Designing a nanobody against a DUF6984 domain-containing protein

The target is a DUF6984 domain-containing protein from Bacteroidota.

Target sequence: MAERREVREEELVLVKHLIQLGGENPSDFELPMMVDDYENAVMGSINFTEPEKSPYKGDIVQVVYRDVDRVPVVITLTKNENNEILDMDFWKKDFSKLQQYPKPEDVQIFNNNGLV

Starting nanobody (both chains are numbered sequentially, without an antibody scheme): QVQLVESGGGLVQPGGSLRLSCAASGFTISNYALGWFRQDPGKEREFVAALNAPLDSTAYADSVKGRFTISRDNAKNTLYLQMNNPKPEDTAVYYCARLFTSDPETIGDYDAYWGQGTQVTVSS

In silico complex, binder last:
């Protein structure tokens, strides 16, 4: 049984926004329509490209937003060695469940370790 | 590539202390959520502690709260687990992990990059 599900519209909109914030062009990436949500990971993380296809290479961008309960959430967009989008990783400060998925306008670049 | 190498395991007496280290390479630990897990033979892997490094917050399993402390040294790119007042039931192989998922208590083999593990034995 495939564990992957169809990507949600809000996830697709967000990942494209994050690619742009990372200084790259979304049209340079082939975004899979099927994602692994880690059995509905409680903070919102999803995987675009199977990790066994190609190993992690690095981060595109890291952003932060505040959930509706005012708790910060850090989101990291990563890519593999084939320059395919790998993970959009959510980590909420208190490790609690994500209450509301962010819109592009809600996020800001979190660390300034270089948008190159 | 992403590597996590645990060290510092060994034999410790009850009531003593031991510090585990996890040297990370291939990524910067200050940008990720990290964790310590442990496993008895024939059992499922058990959550011990997590660090949300970017937001500088921590979580602990109830069984270790107040006794174990997760920490890091960003300059050394190293995660630590300080084990104070260990008990015989803390005997296990301890694993360091860089986490993908938001729920450390349900982490599976594919939800993290895992280290090789280090054995901790608490004498009775």
């Amino acid at each position: 049984m495939a564990e992957r599900r169809e990507v949600r519209e809000e996830e697709l909109v967000l990942v494209k926004h994050l690619i742009q914030l990372g200084g790259e062009n979304p049209s340079d990436f082939e975004l899979p329509m099927m994602v692994d949500d880690y059995e509905n990971a409680v903070m919102g993380s999803i995987n675009f490209t199977e990790p066994e296809k190609s190993p992690y290479k690095g981060d595109i961008v890291q952003v932060v937003y505040r959930d509706v309960d005012r708790v910060p959430v850090v989101i990291t967009l990563t890519k593999n060695e084939n320059n395919e989008i790998l993970d959009m990783d959510f980590w909420k400060k208190d490790f609690s469940k994500l209450q509301q998925y962010p819109k592009p306008e809600d996020v800001q670049i979190f660390n300034n370790n270089g948008l190159v | 590539q992403v590597q996590l190498v645990e060290s510092g395991g060994g034999l410790v007496q009850p009531g003593g202390s031991l510090r585990l280290s996890c040297a990370a390479s291939g990524f910067t630990i200050s940008n990720y959520a990290l964790g310590w897990f442990r496993q008895d033979p024939g059992k499922e892997r058990e959550f011990v502690a997590a660090l949300n490094a970017p937001l500088d917050s921590t979580a602990y399993a109830d069984s270790v709260k107040g006794r174990f402390t997760i920490s890091r040294d960003n300059a050394k790119n190293t995660l630590y687990l300080q084990m104070n007042n260990p008990k015989p039931e803390d005997t296990a192989v301890y694993y360091c992990a860089r986490l993908f998922t938001s729920d450390p208590e349900t982490i599976g083999d594919y939800d993290a990059y895992w280290g090789q593990g280090t054995q901790v034995t608490v004498s009775s």

Every structure and binding outcome here is a prediction from modelled complexes, not a measurement.

1. Is N31K+R98V likely to make the starting binder, our current lead, stickier? Its N31 (CDR1) hydrogen-bonds through the backbone to target Q62, and R98 (CDR3) rests on target Y56. Result: No, likely unchanged, so the lead stays. The binder docks differently, with K31 keeping the backbone bond and adding a salt bridge to target D87, and V98 meeting target W91. Gains and losses may cancel.

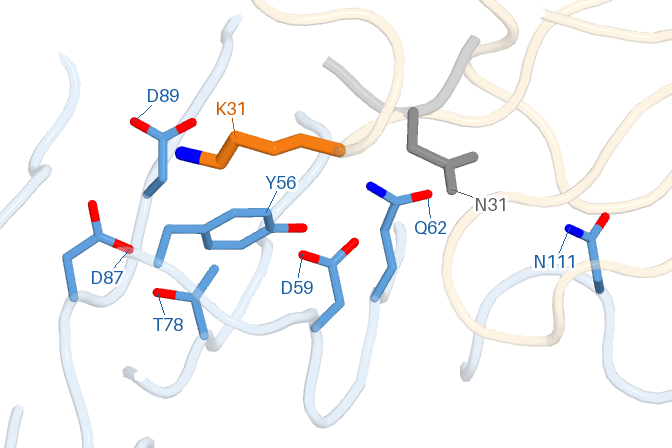
N31K near target D59, Q62 and D87, with the old side chain gray, the new one orange and target residues blue. In every panel, a dashed line is a polar contact in that particular model; the description keeps to bonds found in a majority of the models.

2. What binding outcome is expected from L51D+S102T? Binder L51 (CDR2) grazes target F95, while S102 (CDR3) nestles against target V42 and M43, hydrogen-bonding to their backbone. Result: Likely much impaired, and the lead stays. No reliable binding geometry emerges. Aspartate may disturb the fold where leucine sat, or threonine's extra methyl may crowd the target loop.

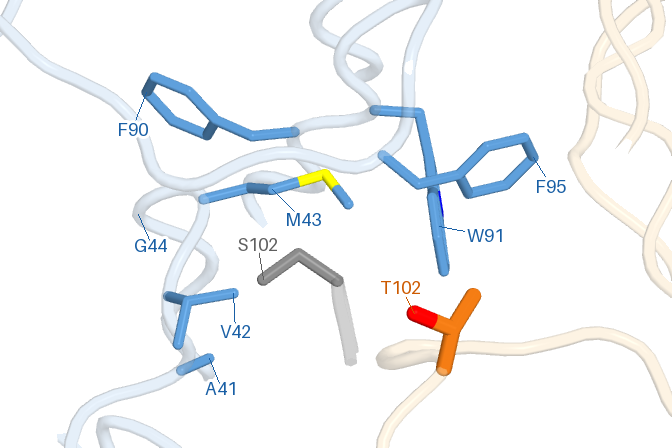
S102T, laid onto the lead's pose, near target V42, M43 and W91.

3. Which should bind more tightly, N31T+S102A or the current lead? The mutations replace the binder residues bonded to target Q62 and to the target's V42 and M43 backbone. Result: The lead is predicted to, and is kept. T31 retains its backbone bond, but A102 only brushes target M43 and W91, and binder T101 leaves target Y38. Losing the serine hydroxyl plausibly loosens CDR3 in this setting.

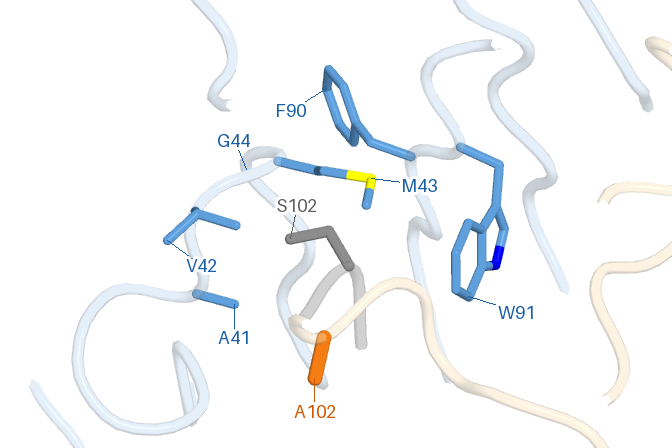
S102A beside target V42, M43 and W91.

4. How would N52H+S57M affect affinity? In CDR2, N52 hydrogen-bonds to the backbone of target W91 and K92 and touches target F95. Binder S57 lies against target K93 and bonds to its backbone. Result: Predicted affinity drops sharply, so neither mutation is kept. The model cannot place the binder with confidence. Both replacements are larger and may not fit so near the target's main chain.

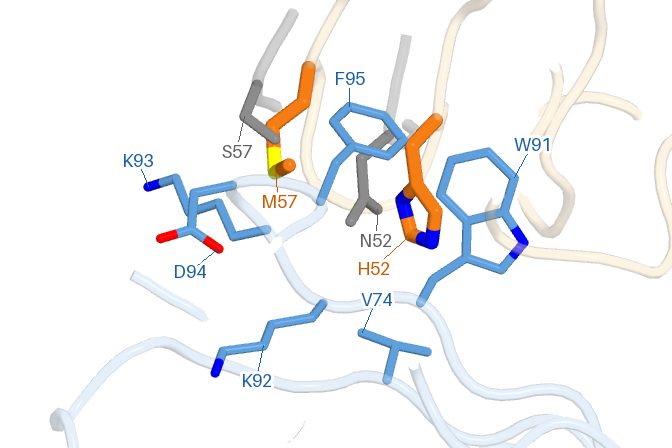
N52H and S57M near target W91, K92, K93 and F95.

5. Is L51T+L99I likely to make the binder stickier? Its L51 has only a glancing contact with target F95, whereas L99 (CDR3) sits against target W91 and bonds to it through the backbone. Result: No, likely far less sticky, and the lead stands. No dependable pose is found. Both new side chains branch next to the backbone, which might distort their loops.

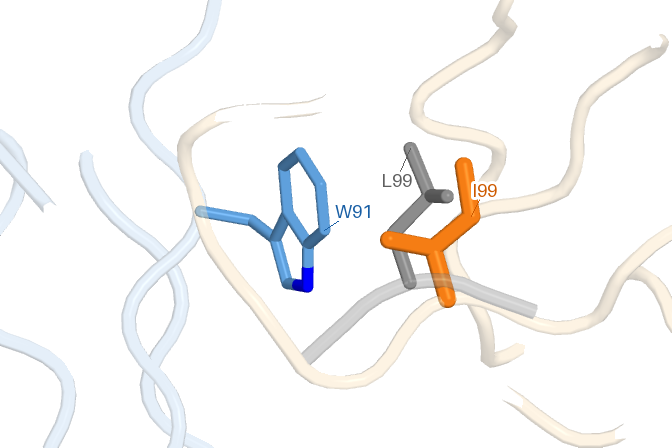
L99I beside target W91.

6. What should we expect from A59V+Y113L? Binder A59 (CDR2) touches target F95, and Y113 (CDR3) leans on target Y56. Result: Binding is likely impaired, so the lead remains. V59 still meets F95, but L113 has no lasting target contact, and binder Y32 loses its hydrogen bond to Y56. The tyrosine at 113 may help organize this aromatic cluster.

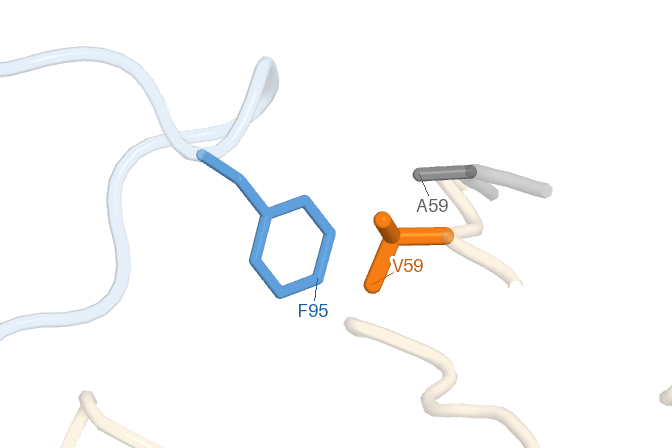
A59V beside target F95.

7. Which should bind more tightly, S57W+T101F or the current lead? Binder S57 bonds to the backbone of target K93, and T101 (CDR3) contacts target Y38. Result: The lead, by a wide predicted margin, so it stays. The mutant has no well-defined docking. Either aromatic ring could be too bulky for the space a small hydroxyl side chain occupied.

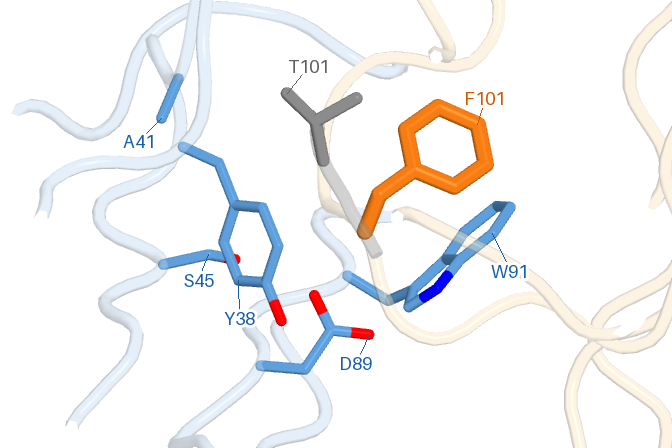
T101F near target Y38, S45 and W91.

8. How would N52L+S102A affect affinity? Both original binder residues hydrogen-bond to target backbone, N52 at W91 and K92, and S102 at V42 and M43. Result: Predicted affinity increases, and this mutant becomes the current lead. L52 lies against target W91 and F95, A102 just skims W91, and binder N31 gains a hydrogen bond to target D59. Since S102A also appeared in a weaker mutant, leucine's nonpolar fit against the two rings is the likelier source, though it is not tested alone.

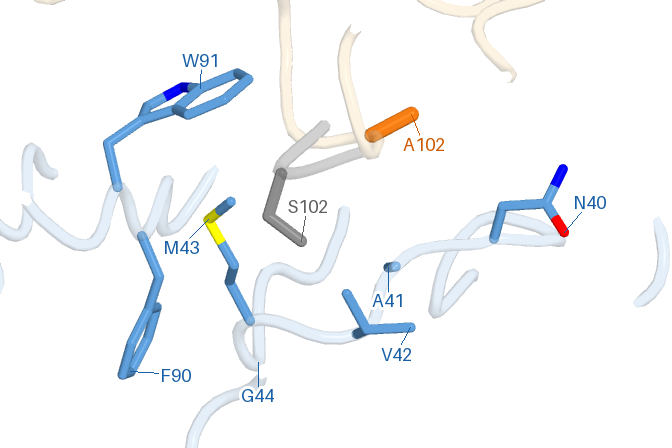
S102A near target N40, V42, M43 and W91.

9. Is F100L+T101G likely to make the binder stickier? In the current lead's CDR3, F100 rests on target Y38, and T101 now touches and hydrogen-bonds to target S45. Result: Yes, likely stickier, and both mutations carry forward. L100 keeps the Y38 contact, while the backbones of binder G101 and T106 bond to target D89 and N40, respectively. A slimmer, more flexible loop may settle closer to the target.

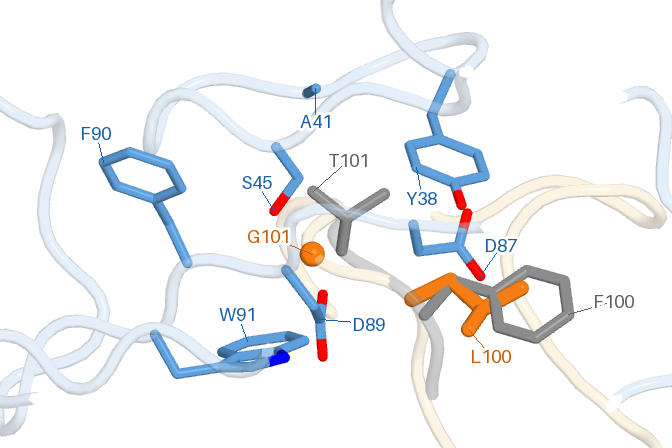
F100L and T101G near target Y38, S45 and D89.

10. What outcome is expected from F27I+D111S? Binder F27 (CDR1) rests on target Y56. D111 (CDR3) touches target E39 and bonds to its backbone, despite their shared negative charge. Result: Binding is likely impaired, and the lead stays. I27 scarcely reaches Y56, and S111 has no stable contact. Binder R98 trades Y56 for salt bridges to target D87 and D89, while binder Y32 and P104 lose target T76 and W91, respectively. The lost packing seems to outweigh the more favorable charges.

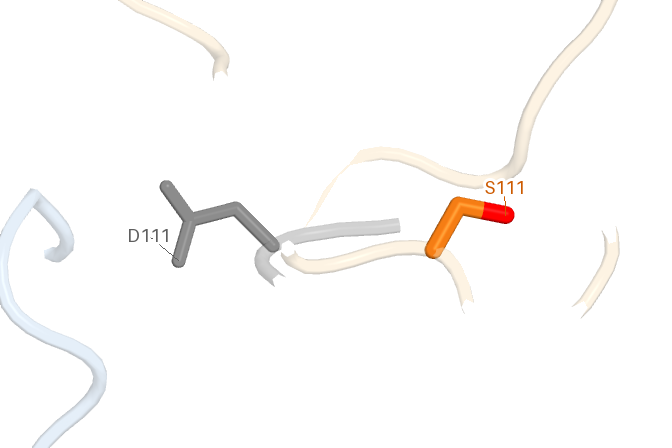
D111S, with the old binder laid onto the new pose and no target residue close enough to draw.

11. Which should bind more tightly, F27Y+A102I or the current lead? Binder F27 contacts target Y56, and A102 lightly touches target N40, A41 and W91. Result: The lead is predicted to, and remains. Y27 keeps the Y56 contact, I102 presses against target Y38, N40 and A41, and binder G101 gains a backbone bond to target S45. These added contacts do not explain the decline, although isoleucine might strain the loop.

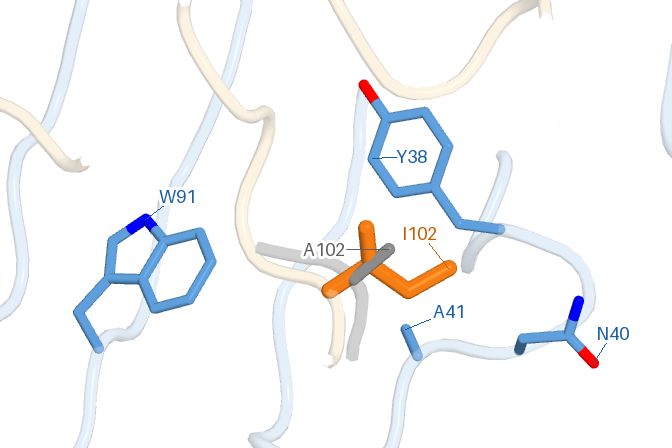
A102I among target Y38, N40, A41 and W91.

12. How would Y32R+Y110N affect affinity? Binder Y32 (CDR1) hydrogen-bonds to target Y56 and D59 and lies against D59 and T76. Binder Y110 (CDR3) grazes target Y38. Result: No discernible effect is predicted, so the lead is retained. R32 still bonds to Y56 and forms salt bridges with target D59 and D89, while N110 makes no persistent contact. Charge pairing may simply replace what the ring provided.

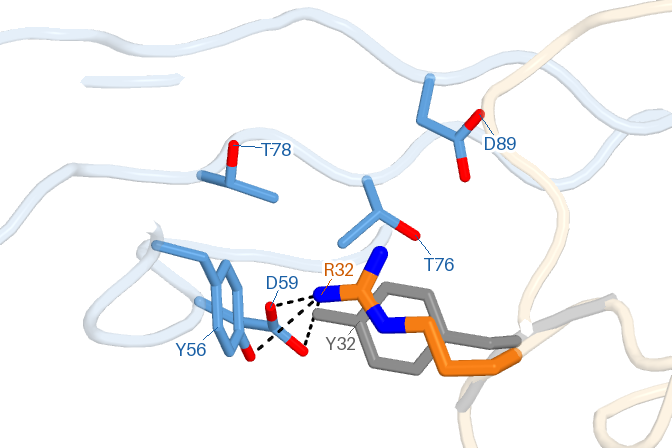
Y32R near target Y56, D59, T76 and D89.

13. Is P54V+G101D likely to make the binder stickier? Its P54 (CDR2) sits on target V74 and F110, and G101 bonds through its backbone to target D89. Result: No, likely far less sticky, and the lead stays. V54 only skims that patch. D101 hydrogen-bonds along target V42 to S45, and binder A102 and D111 engage target N40. However, binder V2 and F27 leave target Y56, and N31 loses target Q62. New bonds on one side may come at the cost of pulling the other side away.

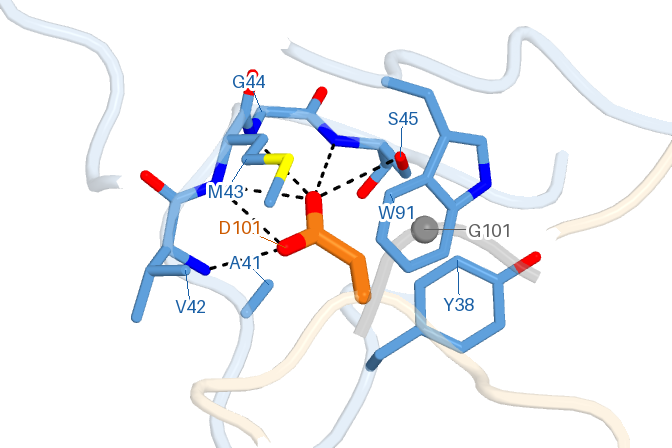
G101D beside target Y38 and the stretch from A41 to S45.

14. What outcome is expected from R98Y+A102F? Binder R98 leans on target Y56, and A102 sits at the edge of target N40, A41 and W91. Result: Binding is likely much impaired, so neither mutation is kept. No trustworthy complex is obtained. Crowding at 102 would fit the earlier threonine and isoleucine mutants, but Y98 could also be responsible.

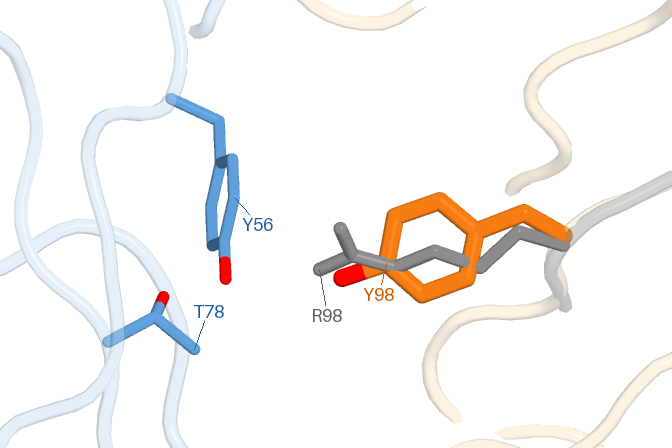
R98Y, laid onto the lead's pose, near target Y56 and T78.

15. Which should bind more tightly, A102S+P104L or the current lead? Binder A102 brushes target N40, A41 and W91, and P104 (CDR3) contacts target W91 and F95. Result: The mutant is predicted to, and becomes the current lead. Both positions keep the same partners, and the restored serine does not recover its original hydrogen bonds. The contacts leave the gain unexplained, though leucine may cover the two rings better than proline.

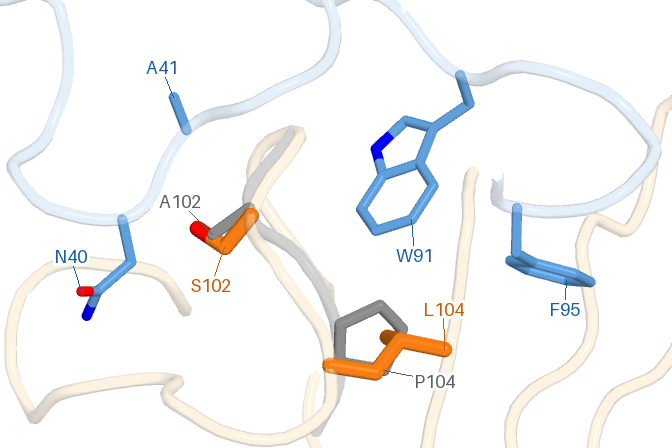
A102S and P104L near target N40, A41, W91 and F95.

16. How would A33V+G108L affect affinity? Binder A33 (CDR1) lies against target W91, while G108 (CDR3) has no regular partner. Result: Predicted affinity decreases, and the lead stands. V33 still meets W91, and L108 grazes target E39. Binder L52 and Y110 pick up target K93 and A2, respectively, but binder N31 loses its bond to target D59. Extra bulk may nudge CDR1 out of place.

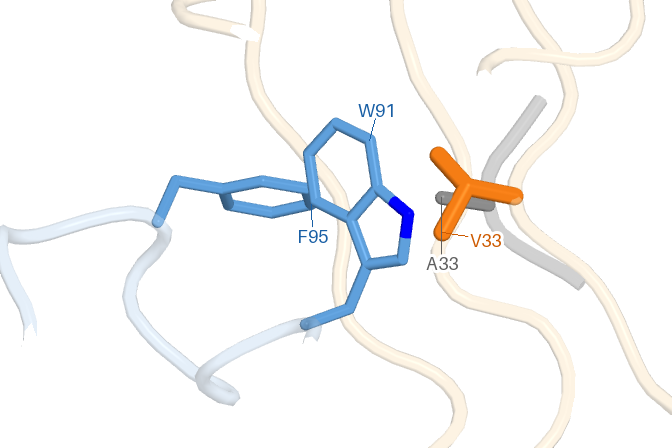
A33V beside target W91 and F95.

17. Is P54D+A59Y likely to make the binder stickier? Its P54 rests on target V74 and F110, and A59 on target F95. Result: No, likely far less sticky, so the lead stays. The model settles on no convincing pose. Aspartate would put a charge on a nonpolar patch, and tyrosine may be too large beside F95.

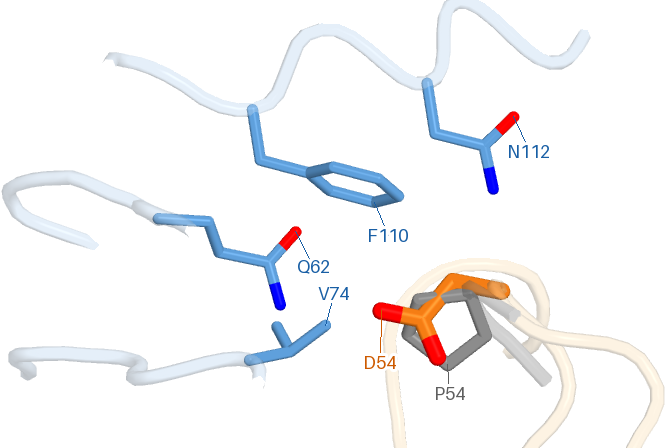
P54D near target Q62, V74 and F110.

18. What outcome is expected from N31S+D103N? Binder N31 hydrogen-bonds to target D59 and N112, and through its backbone to Q62. Binder D103 (CDR3) shares a backbone bond with target N40 and touches V42. Result: Binding is likely comparable, and the lead is retained. S31 keeps only the Q62 bond, and N103 lies against N40. The lost bonds apparently contribute little, unless the two mutations offset each other.

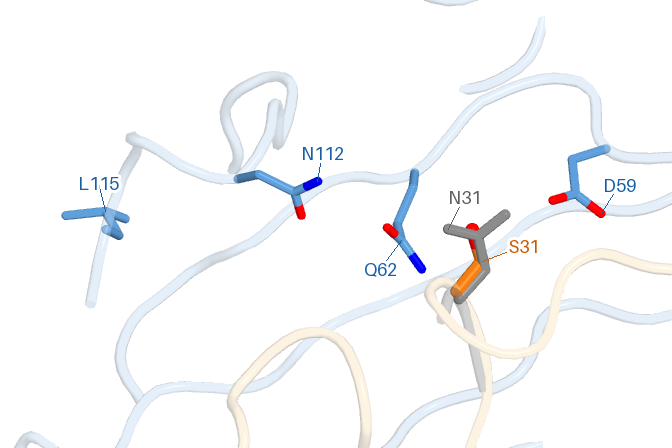
N31S near target D59, Q62 and N112.

The best design is the lead from mutant 15, predicted to bind far better than the start. It carries N52L+F100L+T101G+P104L, with position 102 back at serine.

Its sequence: QVQLVESGGGLVQPGGSLRLSCAASGFTISNYALGWFRQDPGKEREFVAALLAPLDSTAYADSVKGRFTISRDNAKNTLYLQMNNPKPEDTAVYYCARLLGSDLETIGDYDAYWGQGTQVTVSS

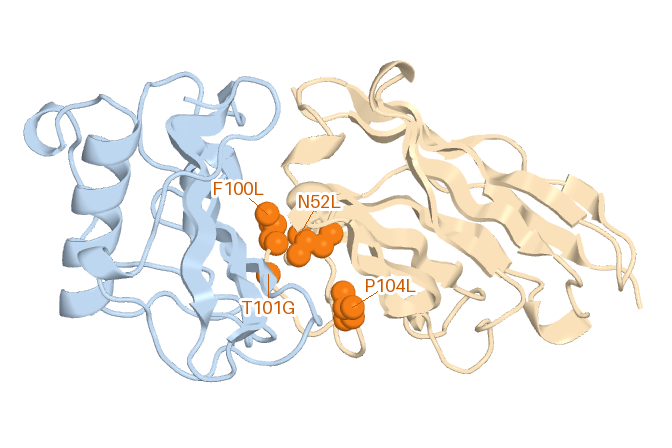
The whole final complex, with the target pale blue, the binder pale orange and side chains that differ from the start shown as orange spheres.

What does this target want? The predictions favor nonpolar cover for target W91 and F95, supplied by leucines at binder 52, 99 and 104 and alanines at 33, 50 and 59. They also favor keeping binder P54 and L55 on target V74 and F110, and S57 against the backbone of target K93. Around target Y56, the preferred arrangement has binder F27, R98 and a hydrogen-bonding residue at 32, either tyrosine or arginine, with Y113 also worth retaining.

Near target Y38 to S45, the predictions favor a compact CDR3, with leucine at 100, glycine at 101 for its backbone bond to target D89, and serine or alanine at 102. Position 31 looks tolerant, since every residue tried there keeps the backbone bond to target Q62.

The predictions argue against bulk at binder 33, 57, 59, 101 and 102, polar replacements for L51, and loss of proline at 54. Extra salt bridges do not bring a predicted gain in any mutant that forms them. Because the mutations come in pairs, each single-position preference remains an inference.